Engineer: The target is a thioesterase from Labrys.

Target sequence: MHLLDETVRPEWIDYNGHLYDGYYAVIFAKAVDEFLPRVGLTPAVRETTRHTIYTMETHVRFLWEVKLGTPVSVTCQVLDLDAKRVRIFLSMYDKVRNLVVATSEQLLMSIDQTDQPHAASWLPQSAAILEALLKEHANLPTPKDAGRSIAIKR

Starting binder: LSKEVFEEIRNGFERILKEAKSEEEFKELQGAFFSRMMAKYNNDEEVRDHLINMQQYFDGEFRELLAQ

The two are predicted to dock like this:
């Protein structure tokens, strides 16, 4: 599932001429912003219902360096779903070199903001879309790094 | 995506994992294979999604081999 096309901007570059690790996270965050309308949480729906998505956890892996002006895209695989949560796996792909340059596994939470923000069940439309995506994306292999902890493997 | 195309993608990355002798060669071979598959299948988006998924899988395998 394609979410975002982006070009690496000058303000994102470190003193080595490479995309700064913090700005990988910015690109992934922009991709999650595109995920919301794709699961029925358009700006209008969020405003009307006061429902949104919060990112609860991320696990980023940095695979390859990325240079200024590189056209990248972010794709999404839905891995797991329950009444209030979705686990997604994002891949950042360099469109010139045809390389996956970073990944981000994320735990996202359905949030009702009507009063104090709290975890809430998906809106019915969002639940239906997420269930369909989970079934469709099950045709892809589970990412090797999904569910992986940060560790030194011995 | 057909079983034949899925296996073609997997087998291509498996060959690269076995043949690459450096991190730079691994990167070059993966990019070249990906480009050939996209050209062969006329930039089919389902093929691209499987290539992306499979590349990150085998990148993890390669990095584990380097750590040994």
């Amino acid at each position: 599932m394609h979410l975002l096309d982006e070009t690496v901007r000058p303000e994102w570059i470190d003193y080595n001429g490479h995309l700064y690790d913090g700005y990988y996270a910015v690109i992934f965050a922009k991709a999650v912003d595109e995920f919301l309308p794709r699961v029925g949480l358009t700006p209008a729906v969020r405003e009307t219902t006061r429902h949104t998505i919060y990112t609860m956890e991320t696990h980023v892996r940095f695979l390859w360096e990325v240079k200024l002006g590189t056209p990248v895209s972010v794709t999404c695989q839905v891995l797991d779903l329950d009444a209030k949560r979705v686990r997604i796996f994002l891949s950042m792909y360099d469109k010139v070199r045809n390389l996956v340059v970073a990944t981000s596994e994320q735990l996202l939470m359905s949030i009702d903001q009507t009063d104090q923000p709290h975890a809430a069940s998906w809106l019915p439309q969002s639940a239906a879309i997420l269930e369909a995506l989970l079934k469709e994306h099950a045709n892809l292999p589970t990412p090797k790094d999904a569910g992986r902890s940060i560790a030194i493997k011995r | 995506l057909s079983k034949e195309v899925f296996e073609e993608i997997r087998n291509g990355f498996e060959r690269i994992l076995k043949e690459a002798k450096s991190e730079e060669e691994f990167k070059e071979l993966q990019g070249a294979f990906f480009s050939r598959m996209m050209a062969k299948y006329n930039n089919d988006e389902e093929v691209r999604d499987h290539l992306i998924n499979m590349q990150q899988y085998f990148d993890g395998e390669f990095r584990e081999l380097l750590a040994q």

Analyst: Every structure and outcome here is a computed prediction, with no experimental check.

Engineer: Is the binder variant with glycine 31 to glutamate worth pursuing?

Analyst: No, it is predicted to bind worse than the start. Gly31, in the binder's second helix, just grazes the target's Arg97, Asn98 and Leu99, and the variant has no reliable placement. Despite the nearby positive charge, there may be too little room for glutamate.

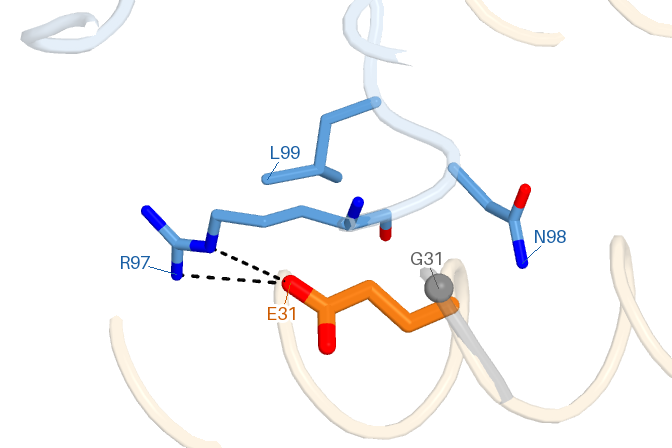
Glycine 31 to glutamate near target Arg97, Asn98 and Leu99, with the old side chain gray, the new one orange and target residues blue. These views use one predicted model apiece and draw its polar contacts as dashes; some don't hold up in repeat predictions, and the text doesn't count them.

Engineer: I only have budget for improvements. Does aspartate 49 to histidine with glutamate 64 to glycine qualify?

Analyst: It doesn't; predicted binding goes down. In the third helix, Asp49 only brushes the target's Met1, Thr75 and Leu140, but Glu64 forms salt bridges with its Lys144, Arg148 and Lys153. The variant's position is uncertain. Losing that charge pairing is a plausible cause, though either swap could contribute.

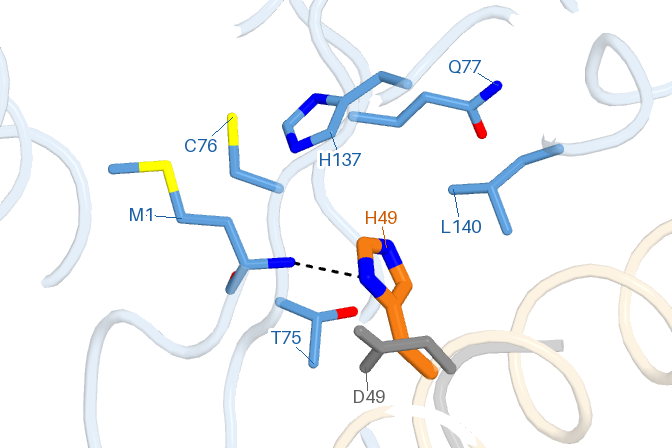
Aspartate 49 to histidine near target Met1, Thr75 and Leu140.

Engineer: Is the effect of glutamate 64 to arginine on affinity positive, negative or null?

Analyst: Negative, as modelled, with no dependable pose. This puts a positive charge where the binder faces the target's Lys144, Arg148 and Lys153, probably turning attraction into repulsion.

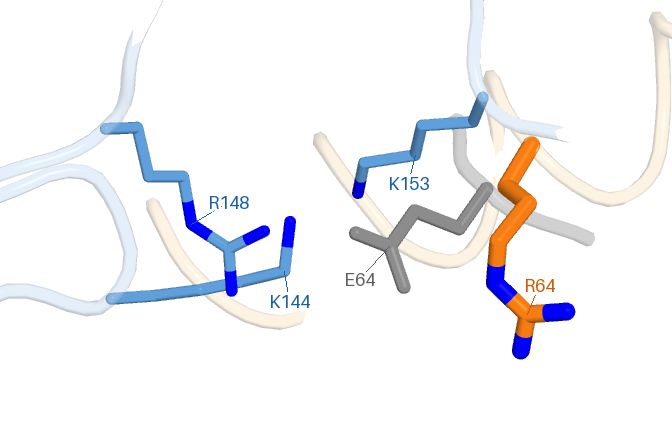
Glutamate 64 to arginine beside target Lys144, Arg148 and Lys153.

Engineer: I'm thinking about glutamine 30 to glutamate plus phenylalanine 34 to leucine. Worth it?

Analyst: Probably not; binding is predicted to fall. In the second helix, Gln30 skims the target's Leu99 and Phe34 rests against its Asn98. The variant doesn't dock convincingly. Leucine lacks the ring's broad face, but the added charge could matter too.

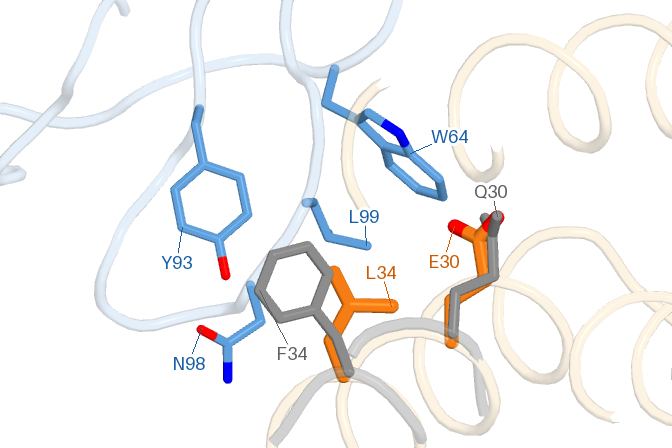
Glutamine 30 to glutamate and phenylalanine 34 to leucine near target Asn98 and Leu99.

Engineer: Should I order lysine 27 to tryptophan, glutamine 55 to tyrosine and arginine 63 to valine together? Better or worse than the running best?

Analyst: Worse; expected binding drops. Lys27 lies against the target's Trp64 and Leu99. Gln55 hydrogen-bonds to the target's backbone at Asn98 and Val100, and Arg63 does so at the target's Leu63. No clear pose emerges. The replacements probably can't reproduce those bonds, but the three effects are inseparable.

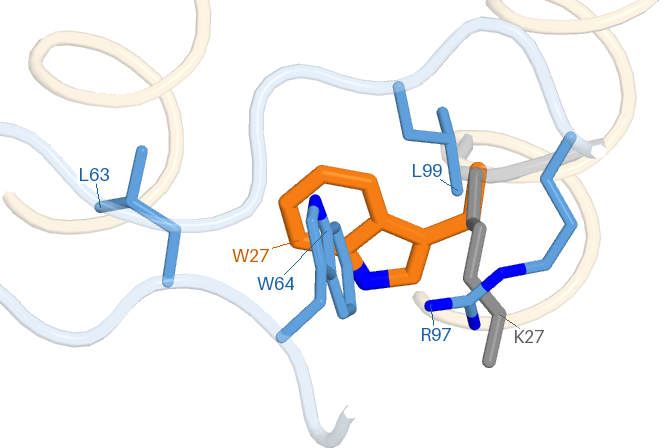
Lysine 27 to tryptophan, laid onto the earlier pose, near target Trp64, Arg97 and Leu99.

Engineer: Is serine 35 to arginine with asparagine 53 to glutamine worth pursuing?

Analyst: No, it binds worse in the prediction. Ser35 hydrogen-bonds to the target's Asn98, and Asn53 to its Gln77 and the backbone of Pro141. The variant can't be placed with confidence. Both replacements are longer and may overshoot partners that short side chains reach well.

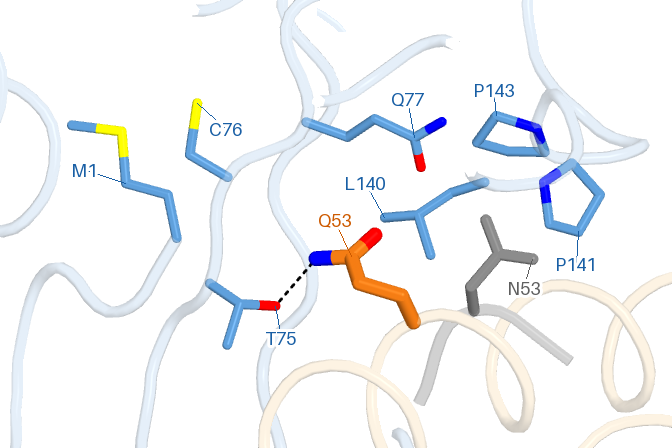
Asparagine 53 to glutamine near target Gln77 and Pro141.

Engineer: Does phenylalanine 34 to valine with tyrosine 57 to phenylalanine earn a place in the budget?

Analyst: It doesn't; computed binding goes down, and the pose is unresolved. Valine removes the ring lying against the target's Asn98, while Tyr57, which leans on its Lys144, loses a hydroxyl. Both rounds shrinking Phe34 fare worse, which hints that its size matters, though neither changes it alone.

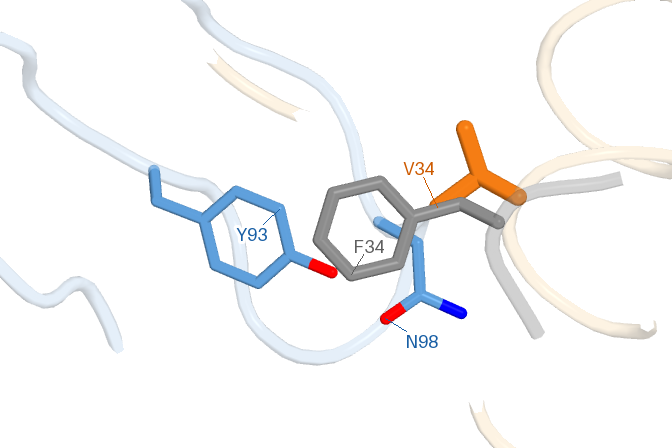
Phenylalanine 34 to valine near target Tyr93 and Asn98.

Engineer: What about lysine 27 to glutamine with methionine 54 to alanine: positive, negative or null?

Analyst: Positive for predicted affinity, so both carry forward as the running best. Gln27 keeps lysine's contacts with the target's Trp64 and Leu99 without holding a positive charge beside its Arg97. Ala54 gives up only a faint contact with target Pro141. Elsewhere, the binder's Asp59 gains a hydrogen bond to Trp64, and its Glu64 loses the bridge to Arg148. Relieved repulsion is a reasonable explanation, but neither swap is isolated.

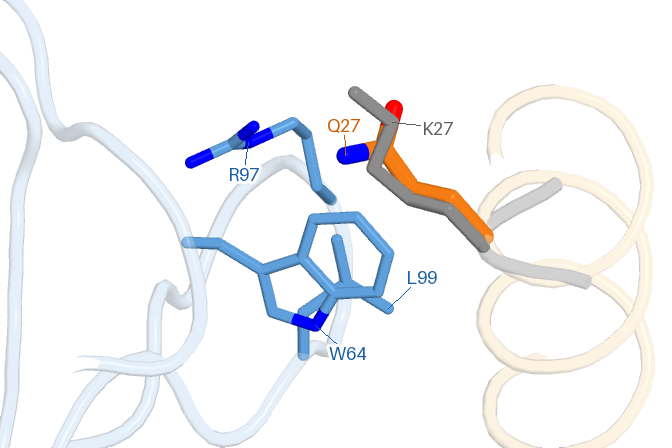
Lysine 27 to glutamine beside target Trp64, Arg97 and Leu99.

Engineer: I'm considering glycine 60 to valine plus arginine 63 to leucine. Worth it?

Analyst: Probably not; binding is predicted to fall sharply. Gly60 hardly reaches the target's Lys144, while Arg63 both touches the target's Leu63 and hydrogen-bonds to its backbone. The variant has no trustworthy pose. Leucine cannot make that side-chain bond, though this round alone can't assign blame.

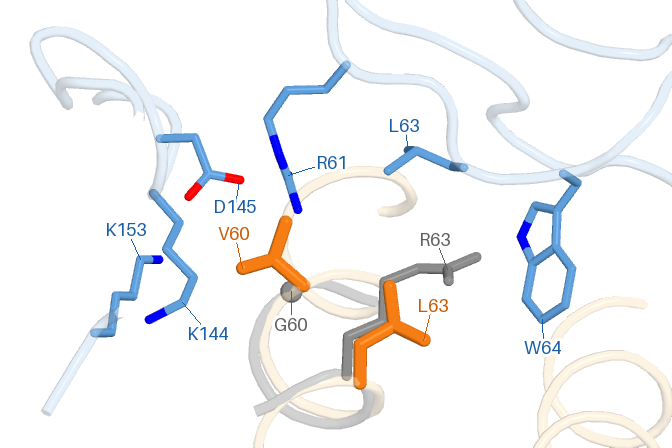
Glycine 60 to valine and arginine 63 to leucine, laid onto the earlier pose, near target Leu63, Trp64 and Lys144.

Engineer: If I order histidine 50 to tyrosine along with glycine 60 to valine and arginine 63 to leucine, is that better or worse?

Analyst: Far worse than the running best, as modelled. His50 sits against the target's Leu140. A larger ring there doesn't rescue the other two swaps, and the placement stays uncertain.

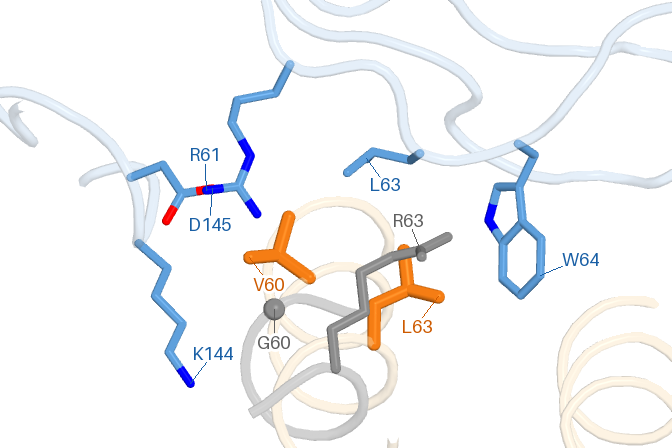
Glycine 60 to valine and arginine 63 to leucine near target Leu63, Trp64, Lys144 and Asp145.

Engineer: Is glycine 60 to valine worth pursuing alone?

Analyst: Yes, it is predicted to bind better and becomes the running best. Valine presses against the target's Lys144 and Asp145, apparently filling space glycine leaves empty. The binder's Glu64 trades its bridge to Lys144 for one to Arg148. This points to the leucine as the liability in the previous two rounds.

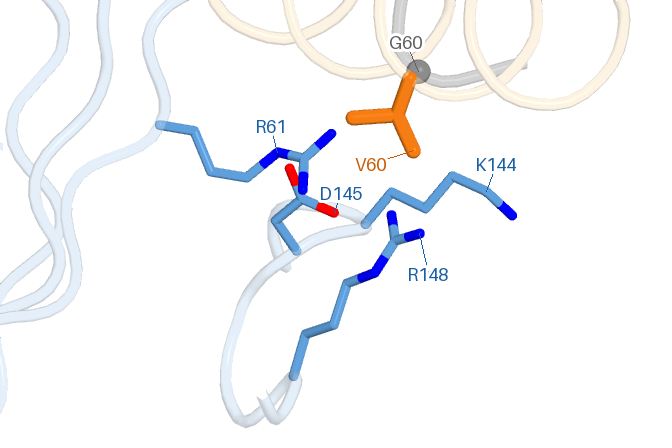
Glycine 60 to valine beside target Lys144 and Asp145.

Engineer: Does arginine 48 to phenylalanine with arginine 63 to leucine qualify for the budget?

Analyst: It qualifies; predicted binding goes up greatly, and both swaps join the running best. Arg48 has no consistent contact, whereas Phe48 meets the target's Tyr93. The binder's new leucine gives up the backbone hydrogen bond but nestles against the target's Leu63 and Trp64. The binder's Gln27 gains a hydrogen bond to Arg97 and its Gln56 one to the Lys144 backbone, while its Ser35 loses the bond to Asn98.

Only Phe48 distinguishes this from the much poorer variant pairing valine 60 with leucine 63. I infer that the aromatic contact anchors the helix enough to accommodate the leucine.

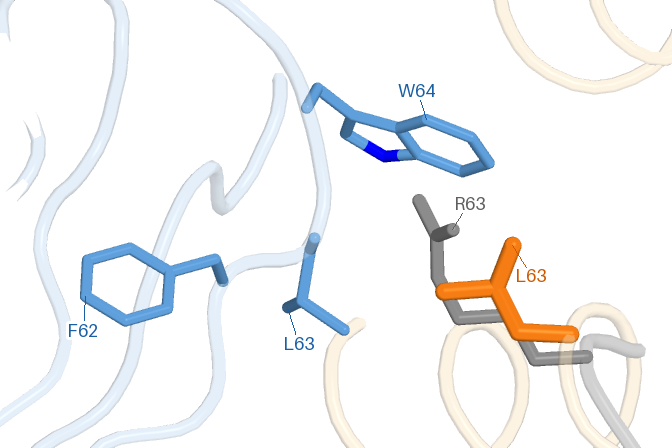
Arginine 63 to leucine beside target Leu63 and Trp64.

Engineer: Take glutamine 30 to leucine, isoleucine 52 to arginine and tyrosine 57 to phenylalanine. Positive, negative or null?

Analyst: Strongly negative in the prediction, with no settled pose. Gln30 only skirts the target's Asn98 and Leu99, and Tyr57 touches its Lys144. Ile52 fits against its Tyr93 and Val100, a greasy spot likely to resist a charged arginine. That is my main suspect, though the others aren't cleared.

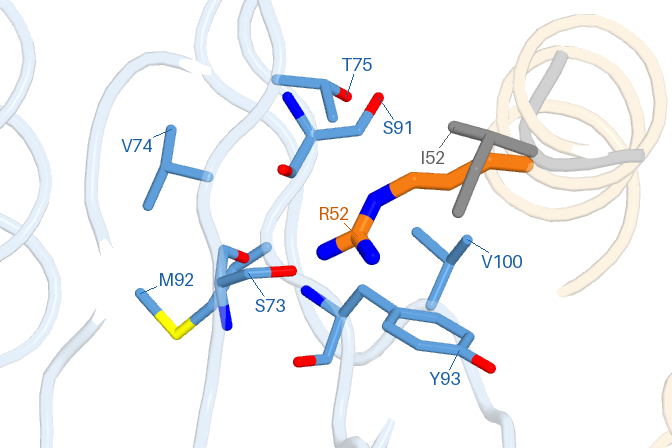
Isoleucine 52 to arginine, laid onto the earlier pose, near target Tyr93 and Val100.

Engineer: I'm thinking about glutamine 56 to glutamate. Worth it?

Analyst: Not for binding; little change is expected, so the running best stands. Glutamate keeps the contact with the target's Pro143 and the bond to its Lys144 backbone, exchanges Val100 for Phe89, and adds a bond to the Asp145 backbone. However, it sits near Asp145's negative charge, and the binder's Asn53 loses its bond to Gln77. Gains and costs may cancel.

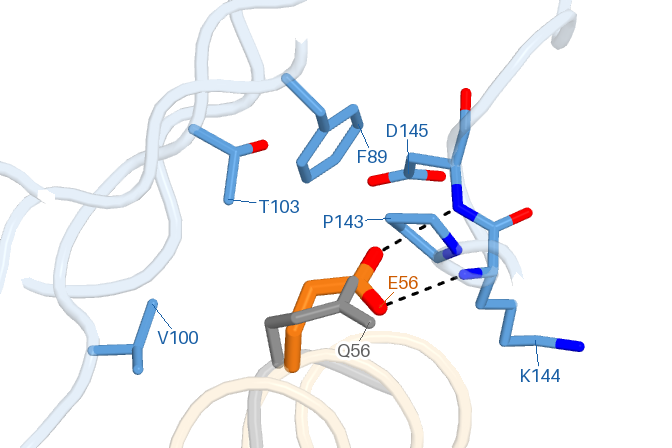
Glutamine 56 to glutamate among target Phe89, Pro143, Lys144 and Asp145.

Engineer: Would histidine 50 to glutamine with valine 60 to glycine bind better or worse?

Analyst: Worse; modelled binding drops steeply, and the pose becomes unreliable. The binder loses a ring against the target's Leu140 and the valine now touching its Arg61, Lys144 and Asp145. That fits valine's earlier benefit, although the glutamine may also hurt.

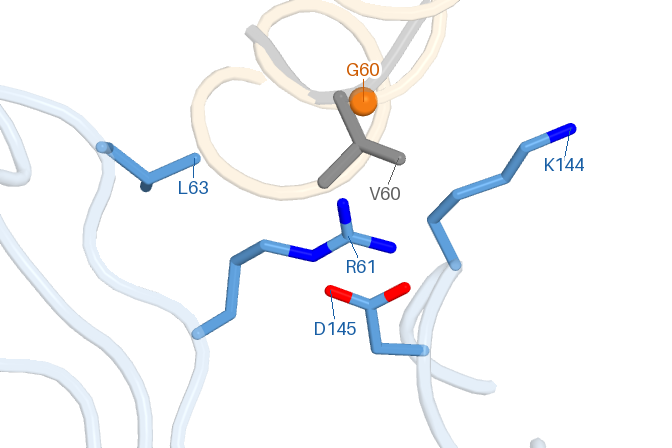
Valine 60 to glycine, laid onto the earlier pose, near target Arg61, Lys144 and Asp145.

Engineer: Is histidine 50 to tyrosine worth pursuing by itself?

Analyst: Not for binding; the prediction is about unchanged, so it isn't kept. Tyrosine extends the contact from the target's Leu140 to Pro141, but the binder's Gln56 loses its bond to the Lys144 backbone, perhaps offsetting the gain.

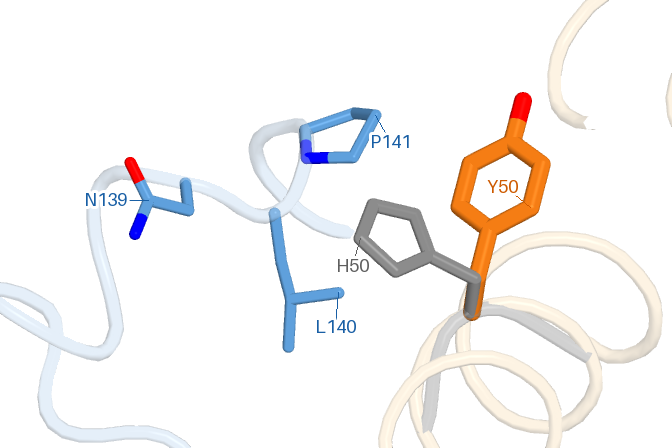
Histidine 50 to tyrosine beside target Leu140 and Pro141.

Engineer: Does glutamate 61 to methionine with leucine 63 to histidine make the budget?

Analyst: It doesn't; predicted binding goes far down. Met61 still touches the target's Lys144 but cannot form glutamate's salt bridge. His63 keeps contact with the target's Trp64 and loses its Leu63. Either the missing charge pair or the poorer hydrophobic fit could be responsible.

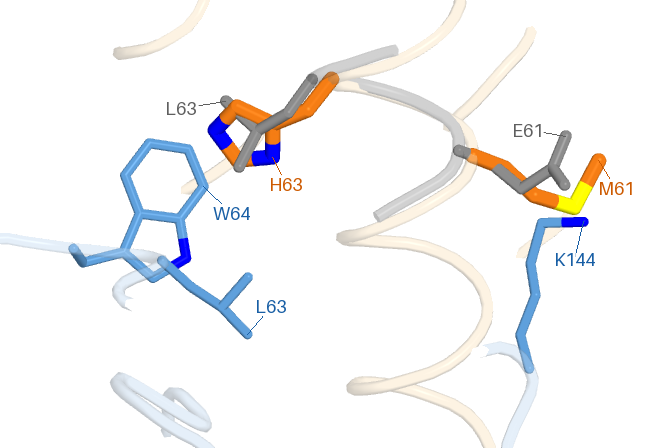
Glutamate 61 to methionine and leucine 63 to histidine near target Leu63, Trp64 and Lys144.

Engineer: And histidine 50 to tyrosine, glutamine 56 to glutamate and aspartate 59 to threonine together: positive, negative or null?

Analyst: Positive, as computed, and all three carry forward. Tyr50 covers the target's Leu140 and Pro141, and Glu56 bonds to its backbone at Lys144 and Asp145. Thr59 keeps aspartate's contacts with the target's Leu63 and Trp64, without the hydrogen bond to Trp64. The binder's Phe6 lets go of Pro141, and its Val60 of Arg61. An uncharged threonine may suit that hydrophobic patch better. The other two swaps are each neutral alone, but they could cooperate, so threonine can't take sole credit.

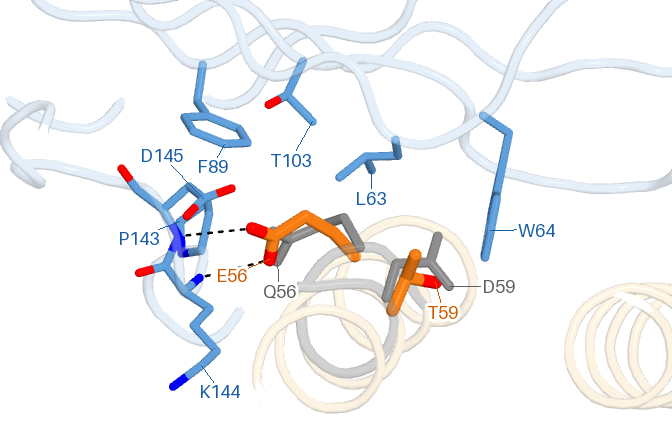
Glutamine 56 to glutamate and aspartate 59 to threonine near target Leu63, Trp64, Lys144 and Asp145.

Engineer: Which design is best overall?

Analyst: That last one, which has a confidently modelled interface and is predicted to bind far better than the start.

Final binder: LSKEVFEEIRNGFERILKEAKSEEEFQELQGAFFSRMMAKYNNDEEVFDYLINAQEYFTVEFLELLAQ

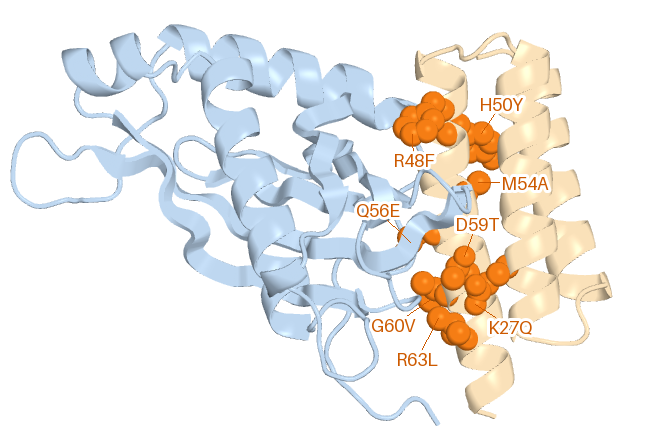
The whole final complex, with the target pale blue, the binder pale orange and side chains that differ from the start as orange spheres.

Engineer: So what does this target want from a binder?

Analyst: The predictions favor hydrophobic packing along the binder's third helix: an aromatic at 48 and isoleucine at 52 against the target's Tyr93, a ring at 50 over its Leu140, and valine at 60 against its Lys144 and Asp145. The target's Leu63 and Trp64 take threonine at 59 and leucine at 63, though that leucine is favored only with Phe48 present. The second helix contributes a neutral Gln27 near target Arg97 and the Phe34 ring against Asn98.

They also favor Asn53, Gln55 and glutamine or glutamate at 56 for hydrogen bonds to the target's backbone, and glutamates at 61 and 64 facing its Lys144 and Arg148. The clearest things to avoid are a positive charge at 64 and glutamate at 31. With less certainty, because the swaps come in groups, avoid charge at 52, a smaller side chain at 34 and losing the acid at 61.